The starting design is a 116-residue nanobody that sits against a largely helical surface of its target, a BRCT domain-containing protein from Lentilactobacillus. Every structure and binding outcome here comes from prediction, and none has been measured.

Target sequence: MIDLTDMEIVFTGKLTSMPRKQAFAVASAFGAFPKAQINKQTDYLIVGAIHKTINEPLTTRKLDIPNIKHITEKDFIDWCQWKLSIWKDNLK

Starting design: EVQLVESGGGLVQPGRSLTLSCAASGFTSSINIMGWYRQAPGKQRELVAAIAAGFTMYADSVKGRFTISRDNAKNSIYLQMNSLRPEDTALYYCAARDRSTNRDYWGQGTQVTVSS

Here is the predicted structure of the unmutated complex.
Amino acid sequence: MIDLTDMEIVFTGKLTSMPRKQAFAVASAFGAFPKAQINKQTDYLIVGAIHKTINEPLTTRKLDIPNIKHITEKDFIDWCQWKLSIWKDNLK
Amino acid sequence: EVQLVESGGGLVQPGRSLTLSCAASGFTSSINIMGWYRQAPGKQRELVAAIAAGFTMYADSVKGRFTISRDNAKNSIYLQMNSLRPEDTALYYCAARDRSTNRDYWGQGTQVTVSS
Repeated sequence: MIDLTDMEIVFTGKLTSMPRKQAFAVASAFGAFPKAQINKQTDYLIVGAIHKTINEPLTTRKLDIPNIKHITEKDFIDWCQWKLSIWKDNLK
Repeated sequence: EVQLVESGGGLVQPGRSLTLSCAASGFTSSINIMGWYRQAPGKQRELVAAIAAGFTMYADSVKGRFTISRDNAKNSIYLQMNSLRPEDTALYYCAARDRSTNRDYWGQGTQVTVSS
């Protein structure tokens, strides 16, 4: 559904599924371009879990870059699963 | 010029375990996906398990029984197959995808036969 192939992505907040270093490696393996910081070329912001007891985002920088789409950590994981599933289909 | 060599296949009784190994050789740092496929006679080849940067996927029919792992230092992947059933009988292929070319490489296959 969401296709991050060839997209610049930035992770924000704490991921529950994997360490940030692994998330970079997985995203790169499936053809996305993960970056450490948001810039004018950033296509997607992947929003991880935020600690509810403090109610502060793990990133405190405000973004005024237009057209950045926000997706959830679940959306990112679903994309990874989809990329592996289509590898199977291409090998039929 | 990646070469994949499988080993560990054989004849086993139902309920037993096997470990398949696949060693990758050749000069490539760009292999990003590796996995195991299987094909039984008269059936389509199907994905059994895949791994990319620690992220894994399994066919529903093997979930909970099979475990894929990768040793990056040895450029090898493994398939631990537990609680084997007759329907797991197949020729098992190691496969890899090179990110830089989007080419897939296959091994020659190793036969697993589960029969009483």

Residues are numbered sequentially along each chain, not by an antibody scheme. In CDR2, the binder's Phe55 lies against target Met18, Val26, Phe30, Ile77, Cys80, Gln81 and Leu84, with binder Ala50, Ala52, Ala53 and Met57 making contacts nearby. In CDR1, Asn32 meets target Ala29, and Ile33 meets target Phe30, Leu84 and Trp87.

The binder's framework residues Tyr37, Leu47 and Trp106 together cover target Trp87, Lys88 and Leu91. From CDR3, Ala95, Arg97 and Asp104 gather around target Trp87, while Arg99 reaches target Ser28. Each trial alters the parent sequence, meaning the best design so far.

## Trial 1: R99Y

Q: In the computational model, does R99Y tighten or loosen the complex with the target?

A: It loosens the modelled complex, so the parent sequence stays. Arg99 in CDR3 hydrogen-bonds to the backbone of target Ser28, whereas the tyrosine variant cannot be placed reliably. The rigid ring may be unable to reproduce the bond made by a long, flexible arginine.

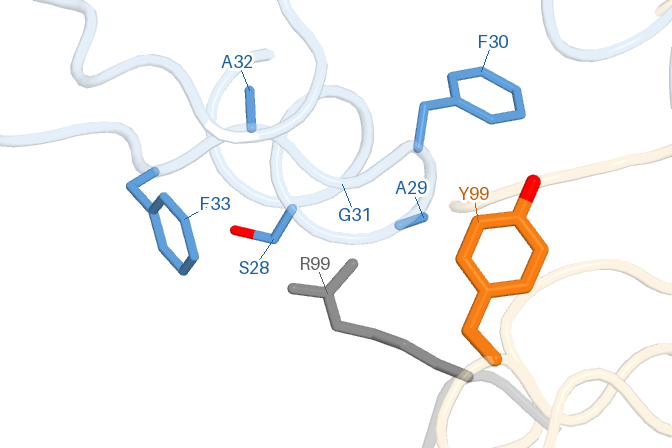
R99Y near target Ser28, Ala29 and Phe33, with the old side chain in gray, the new one in orange and target residues in blue. Only one of the repeated predictions is pictured each time, with dashes for its possible hydrogen bonds; the text follows the consensus of the predictions, so the two can differ.

## Trial 2: A53Y+F55R

Q: Would the A53Y+F55R variant hurt the binder's grip on the target?

A: Yes, it is predicted to weaken binding greatly, and it is dropped. In the parent's CDR2, Ala53 touches target Ala25 and Val26 and bonds through its backbone to Gln22, while Phe55 occupies a mostly nonpolar patch. The variant has no dependable binding position. Crowding at 53 or a buried charge at 55 could be responsible, but this trial cannot separate them.

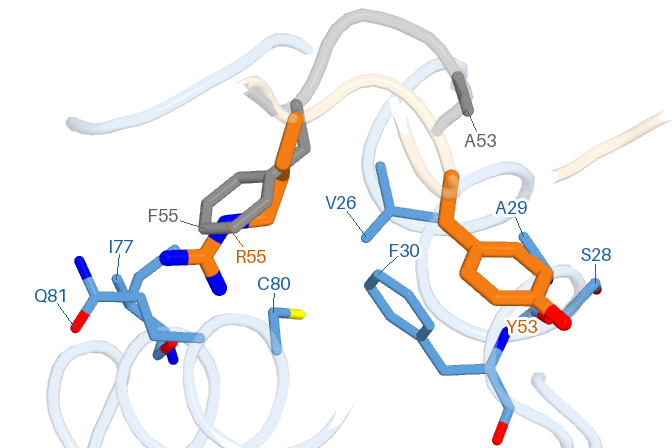
A53Y+F55R beside target Val26, Phe30, Ile77 and Cys80.

## Trial 3: G54I

Q: Would the G54I variant bind the target better or worse than the parent sequence?

A: Better, by prediction, and G54I is carried forward. Gly54 in CDR2 only grazes target Gln22, whereas isoleucine rests against target Ser17 and Met18, plausibly extending the nonpolar contact around binder Phe55.

Elsewhere, binder Thr56 gains a backbone hydrogen bond to target Gln81, binder Met57 reaches target Lys88, and binder Ala53 trades its bond to target Gln22 for packing. Binder Asn32 loses its bond to target Ala29, and binder Ile33 leaves target Leu84.

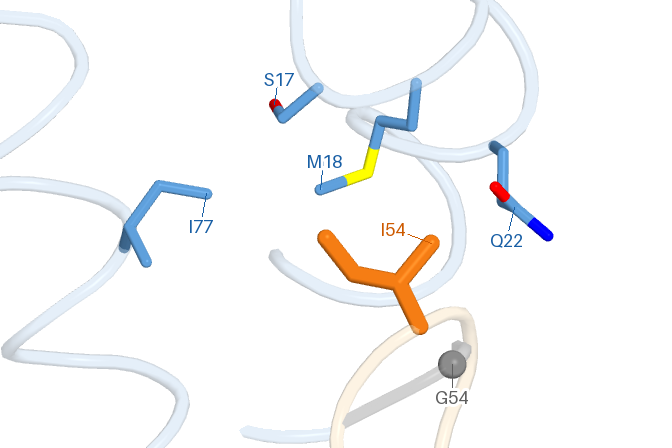
G54I with target Ser17, Met18, Gln22 and Ile77.

## Trial 4: F55Y

Q: How, does F55Y change binding to the target?

A: It sharply erodes predicted binding and is not kept. Binder Phe55 now nestles among target Met18, Val26, Ile77, Cys80 and Gln81, and with tyrosine no convincing complex emerges. The only addition is a hydroxyl, which suggests that the pocket lacks either room or a hydrogen-bond partner for it.

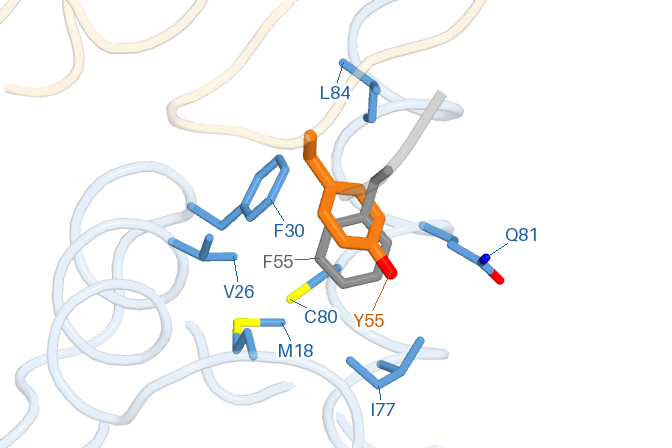
F55Y among target Met18, Val26, Ile77, Cys80 and Gln81.

## Trial 5: R97L

Q: Can you tell whether R97L damages the interface between this binder and the target?

A: Binding is predicted to hold, without a gain that would change the parent sequence. At this CDR3 position, leucine lies against target Trp87 as arginine does, so the charge seems dispensable. Binder Asn32 and Ile33 pick up target Ala25 and Ala29 respectively, while binder Met57 loses target Lys88.

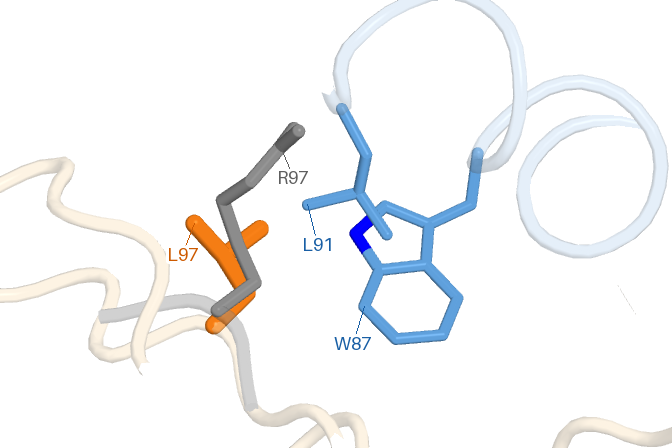
R97L next to target Trp87 and Leu91.

## Trial 6: F55E

Q: Is binding to the target increased, decreased or unchanged by F55E?

A: Greatly decreased in the model, so Phe55 stays. The ring's contacts with target Met18, Val26, Ile77 and their neighbors give way to an uncertain placement of the binder. A carboxylate is costly to remove from water, and this largely nonpolar pocket probably offers little in return.

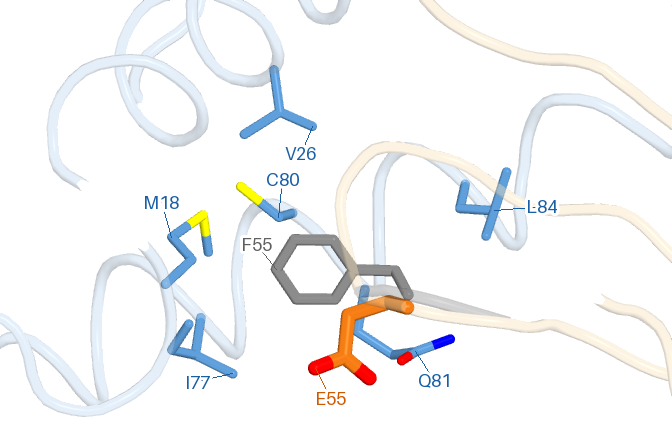
F55E with target Met18, Val26, Ile77 and Cys80.

## Trial 7: D104W

Q: In the computational model, does D104W tighten or loosen the complex?

A: It loosens the modelled complex severely and is discarded. In the parent sequence, Asp104 of CDR3 only brushes target Trp87 and Leu91, and the tryptophan variant finds no reliable fit. Such light contacts do not explain so large a loss, though the bulky indole might disturb the loop.

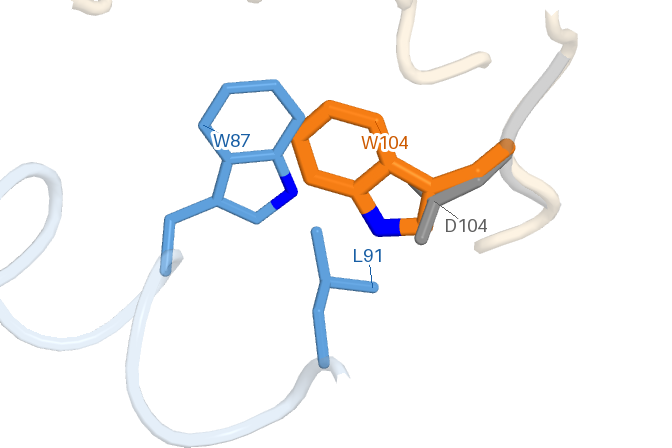
D104W beside target Trp87 and Leu91.

## Trial 8: T56I

Q: Would the T56I variant hurt the binder's grip on the target?

A: No, predicted binding holds steady, and the parent sequence is retained. This CDR2 residue hydrogen-bonds to target Gln81 through its backbone, both before and after the replacement, which may be why the side chain matters little. Binder Met57 loses its contact with target Lys88 at no evident cost.

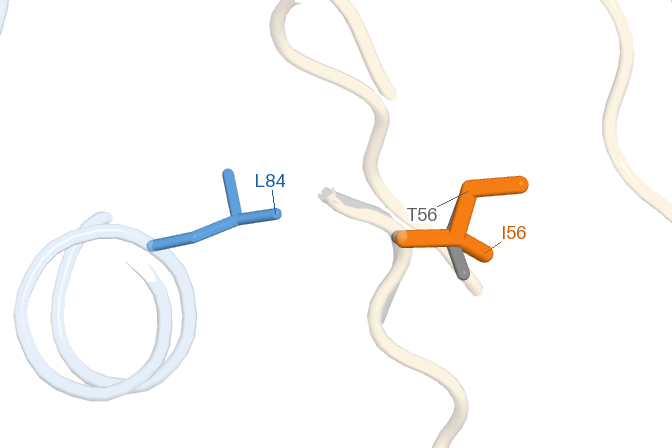
T56I near target Leu84.

## Trial 9: F55H

Q: Would the F55H variant bind better or worse than the parent sequence?

A: Far worse, by prediction, and it is set aside. Phenylalanine sits in the pocket around target Val26, Ile77 and Cys80, but the histidine variant has no trustworthy placement. Histidine is aromatic yet smaller and more polar, so a ring alone appears insufficient.

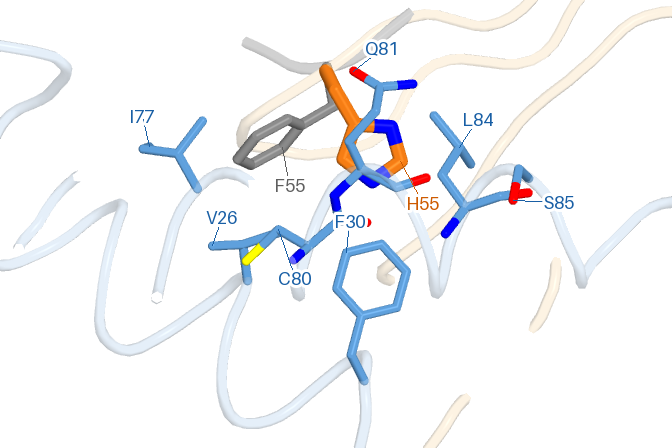
F55H among target Val26, Phe30, Ile77 and Leu84.

## Trial 10: F55S

Q: Briefly, how does F55S change binding to the target?

A: It erodes computed binding heavily, and the parent sequence stands. With serine in place of the ring that spans target Met18, Val26, Ile77, Cys80 and Gln81, the model settles on no clear complex. A short polar side chain would presumably leave much of the pocket empty.

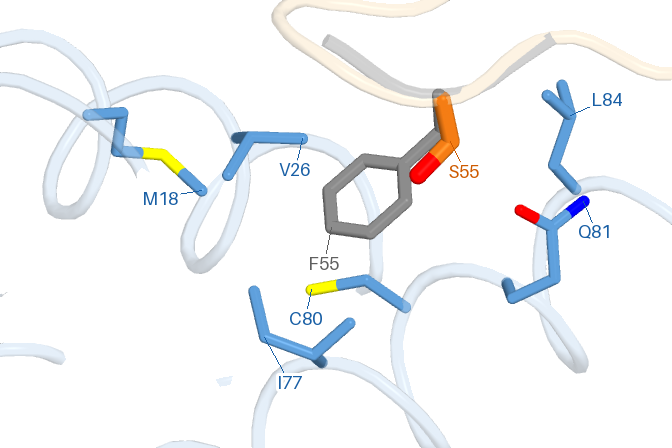
F55S with target Met18, Val26, Cys80 and Gln81.

## Trial 11: A52V

Q: Can you tell whether A52V damages the interface?

A: Yes, binding is expected to suffer, so Ala52 stays. Both alanine and valine at this CDR2 position touch target Phe30. Binder Met57 loses target Lys88, but that also happens harmlessly with R97L and T56I. The contacts therefore leave the loss unexplained, although a branched side chain may fit less comfortably against Phe30.

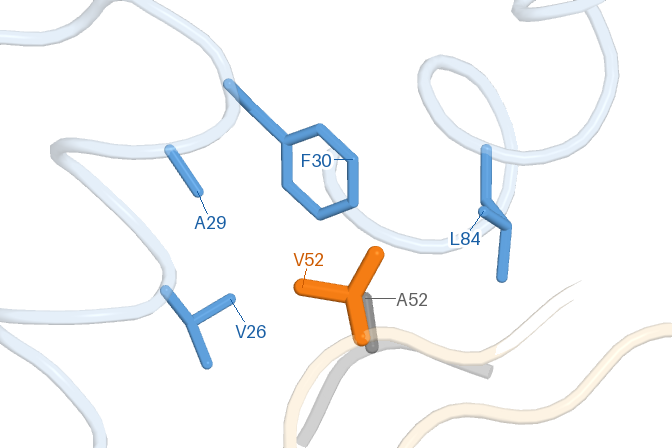
A52V beside target Val26, Ala29, Phe30 and Leu84.

## Trial 12: M34A+M57N

Q: Would you classify binding after M34A+M57N as increased, decreased or unchanged?

A: Increased in the model, and both replacements join the parent sequence. Position 34 in CDR1 has only marginal contact with target Trp87, as either methionine or alanine. In CDR2, Asn57 keeps methionine's contacts with target Leu84 and Ser85 but not Lys88. No new contact accounts for the gain, and neither replacement can be credited alone.

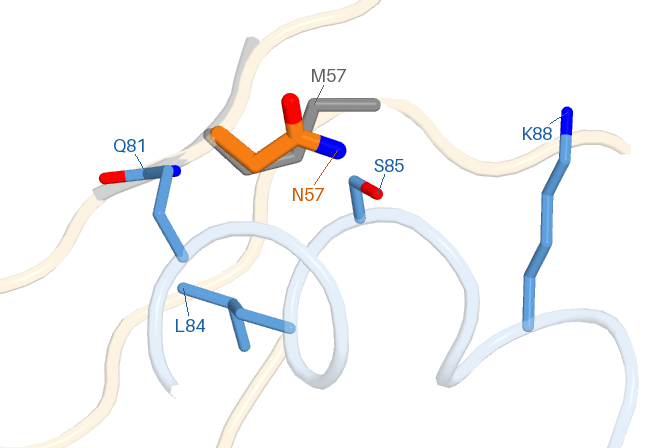
M57N with target Gln81, Leu84, Ser85 and Lys88.

## Trial 13: I51T

Q: In the computational model, does I51T tighten or loosen the complex?

A: Neither; predicted binding is about the same, and Ile51 remains. Either side chain at this CDR2 position scarcely reaches target Leu84. Binder Ala95 and Asp104 gain contact with target Trp87, including a hydrogen bond from Asp104, so added contacts need not mean a better design.

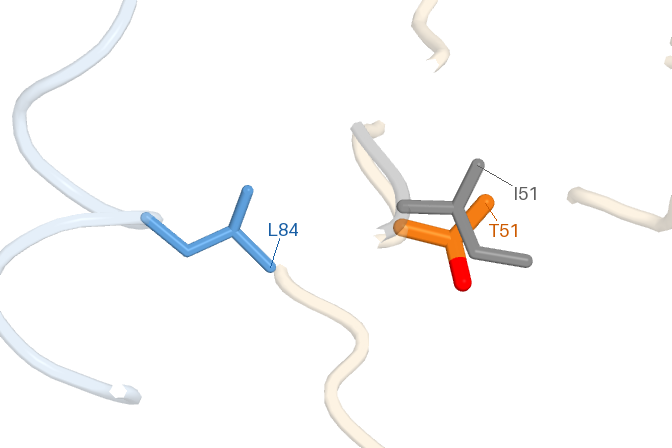
I51T near target Leu84.

## Trial 14: A50W

Q: Would the A50W variant hurt the binder's grip on the target?

A: Yes, it is predicted to weaken binding drastically, and it is dropped. Ala50 in CDR2 tucks against target Leu84 and Trp87, while the tryptophan variant cannot be positioned with confidence. Where a methyl group already meets the target, an indole probably forces the surfaces apart.

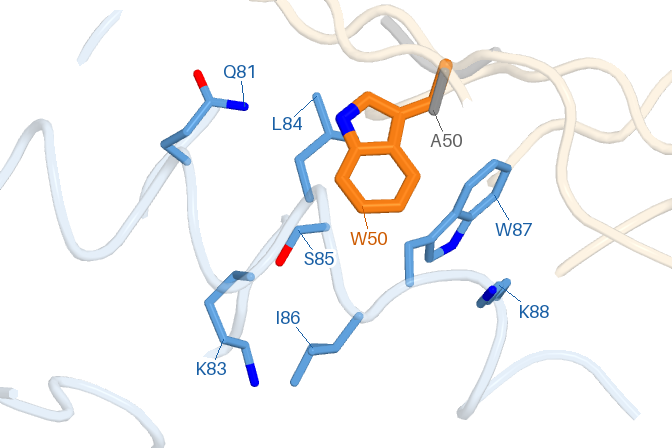
A50W beside target Leu84, Trp87 and Lys88.

## Trial 15: R99K+D104F

Q: Would the R99K+D104F variant bind better or worse than the parent sequence?

A: Worse, by prediction, so neither CDR3 replacement is kept. Binder Arg99 by now only skims target Ala25, and lysine makes no consistent contact. Binder Asp104 touches target Leu91, and phenylalanine there adds target Trp87. These contacts do not explain the decline, which could come from either replacement or both.

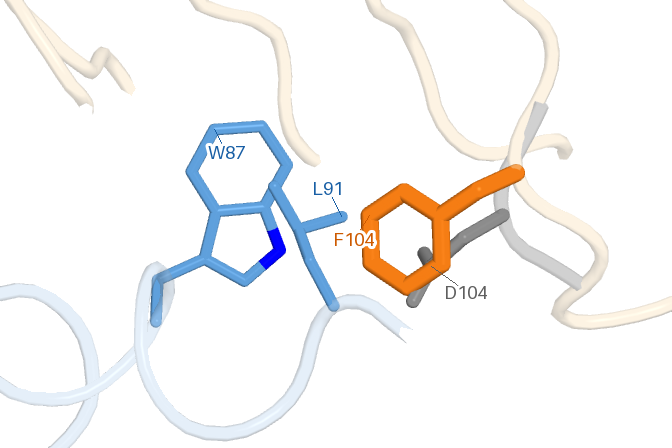
D104F next to target Trp87 and Leu91.

## Trial 16: A52G

Q: How, does A52G change binding to the target?

A: It erodes predicted binding severely and is not adopted. Glycine removes the methyl group with which binder Ala52 meets target Phe30, and the binder's placement becomes uncertain. A gap or a more flexible CDR2 could be the cause. Since valine also fares worse, alanine seems close to the size this spot accepts.

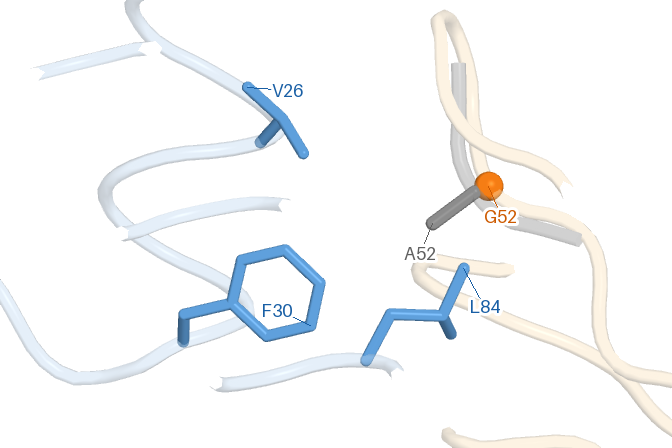
A52G with target Val26, Phe30 and Leu84.

## Trial 17: R97F

Q: Can you tell whether R97F damages the interface?

A: It is predicted to benefit binding instead, and it is carried forward. Arg97 in the parent's CDR3 makes only glancing contact with target Ala29 and Trp87, whereas phenylalanine settles against Ala29. Binder Arg99 also regains its hydrogen bond to the backbone of target Ser28 and lies against Ser28 and Ala29. The ring may help seat the loop. Leucine brings no gain in an earlier parent sequence, so nonpolar character alone may not suffice.

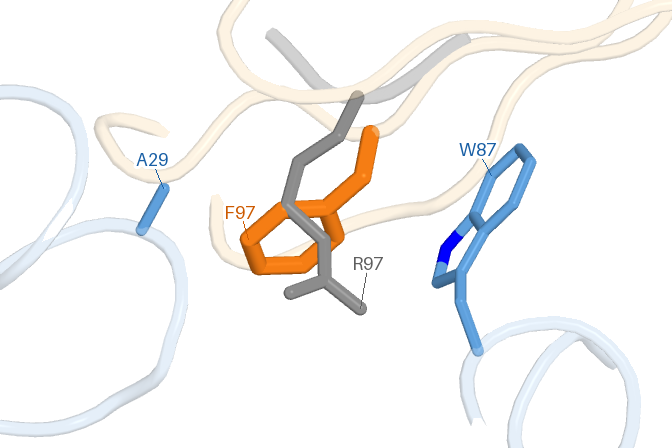
R97F near target Ala29 and Trp87.

## The resulting design

The best design overall carries M34A+G54I+M57N+R97F. Its predicted binding is far better than that of the starting design, and confidence in its modelled interface is moderate.

Final sequence: EVQLVESGGGLVQPGRSLTLSCAASGFTSSINIAGWYRQAPGKQRELVAAIAAIFTNYADSVKGRFTISRDNAKNSIYLQMNSLRPEDTALYYCAAFDRSTNRDYWGQGTQVTVSS

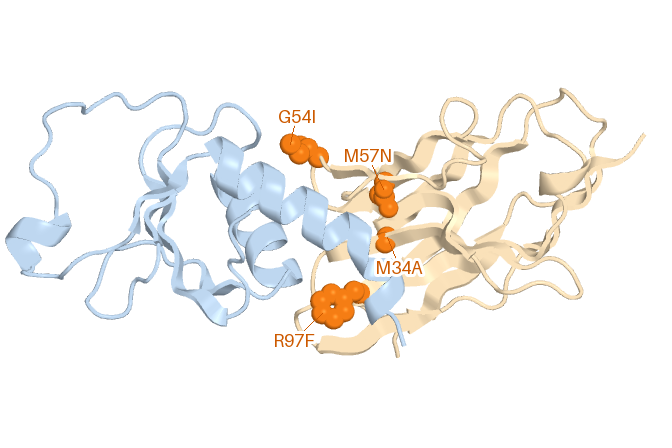
The whole final complex, with the target in pale blue, the binder in pale orange and the side chains that differ from the start as orange spheres.

## What this target wants from a binder

The predictions favor an interface centered on CDR2, with phenylalanine at binder position 55 in the pocket formed by target Met18, Val26, Ile77, Cys80 and Gln81. Beside it, they favor nonpolar isoleucine at 54 against target Met18, alanine at 52 against target Phe30, and alanine at 50 against target Leu84 and Trp87. Position 56 bonds through its backbone and, like 51, accepts either threonine or isoleucine. Binder Ala34 and Asn57 are supported only as a pair.

In CDR3, the predictions favor phenylalanine at 97 against target Ala29 and arginine at 99 reaching the backbone of target Ser28. Binder Ile33, Tyr37, Leu47 and Trp106 together cover target Trp87, Lys88 and Leu91, though no trial tests them.

The changes to avoid, according to the predictions, are polar or charged side chains at binder position 55, even one as similar as tyrosine, along with glycine or valine at 52, tyrosine at 99, and bulky tryptophan at 50 or 104.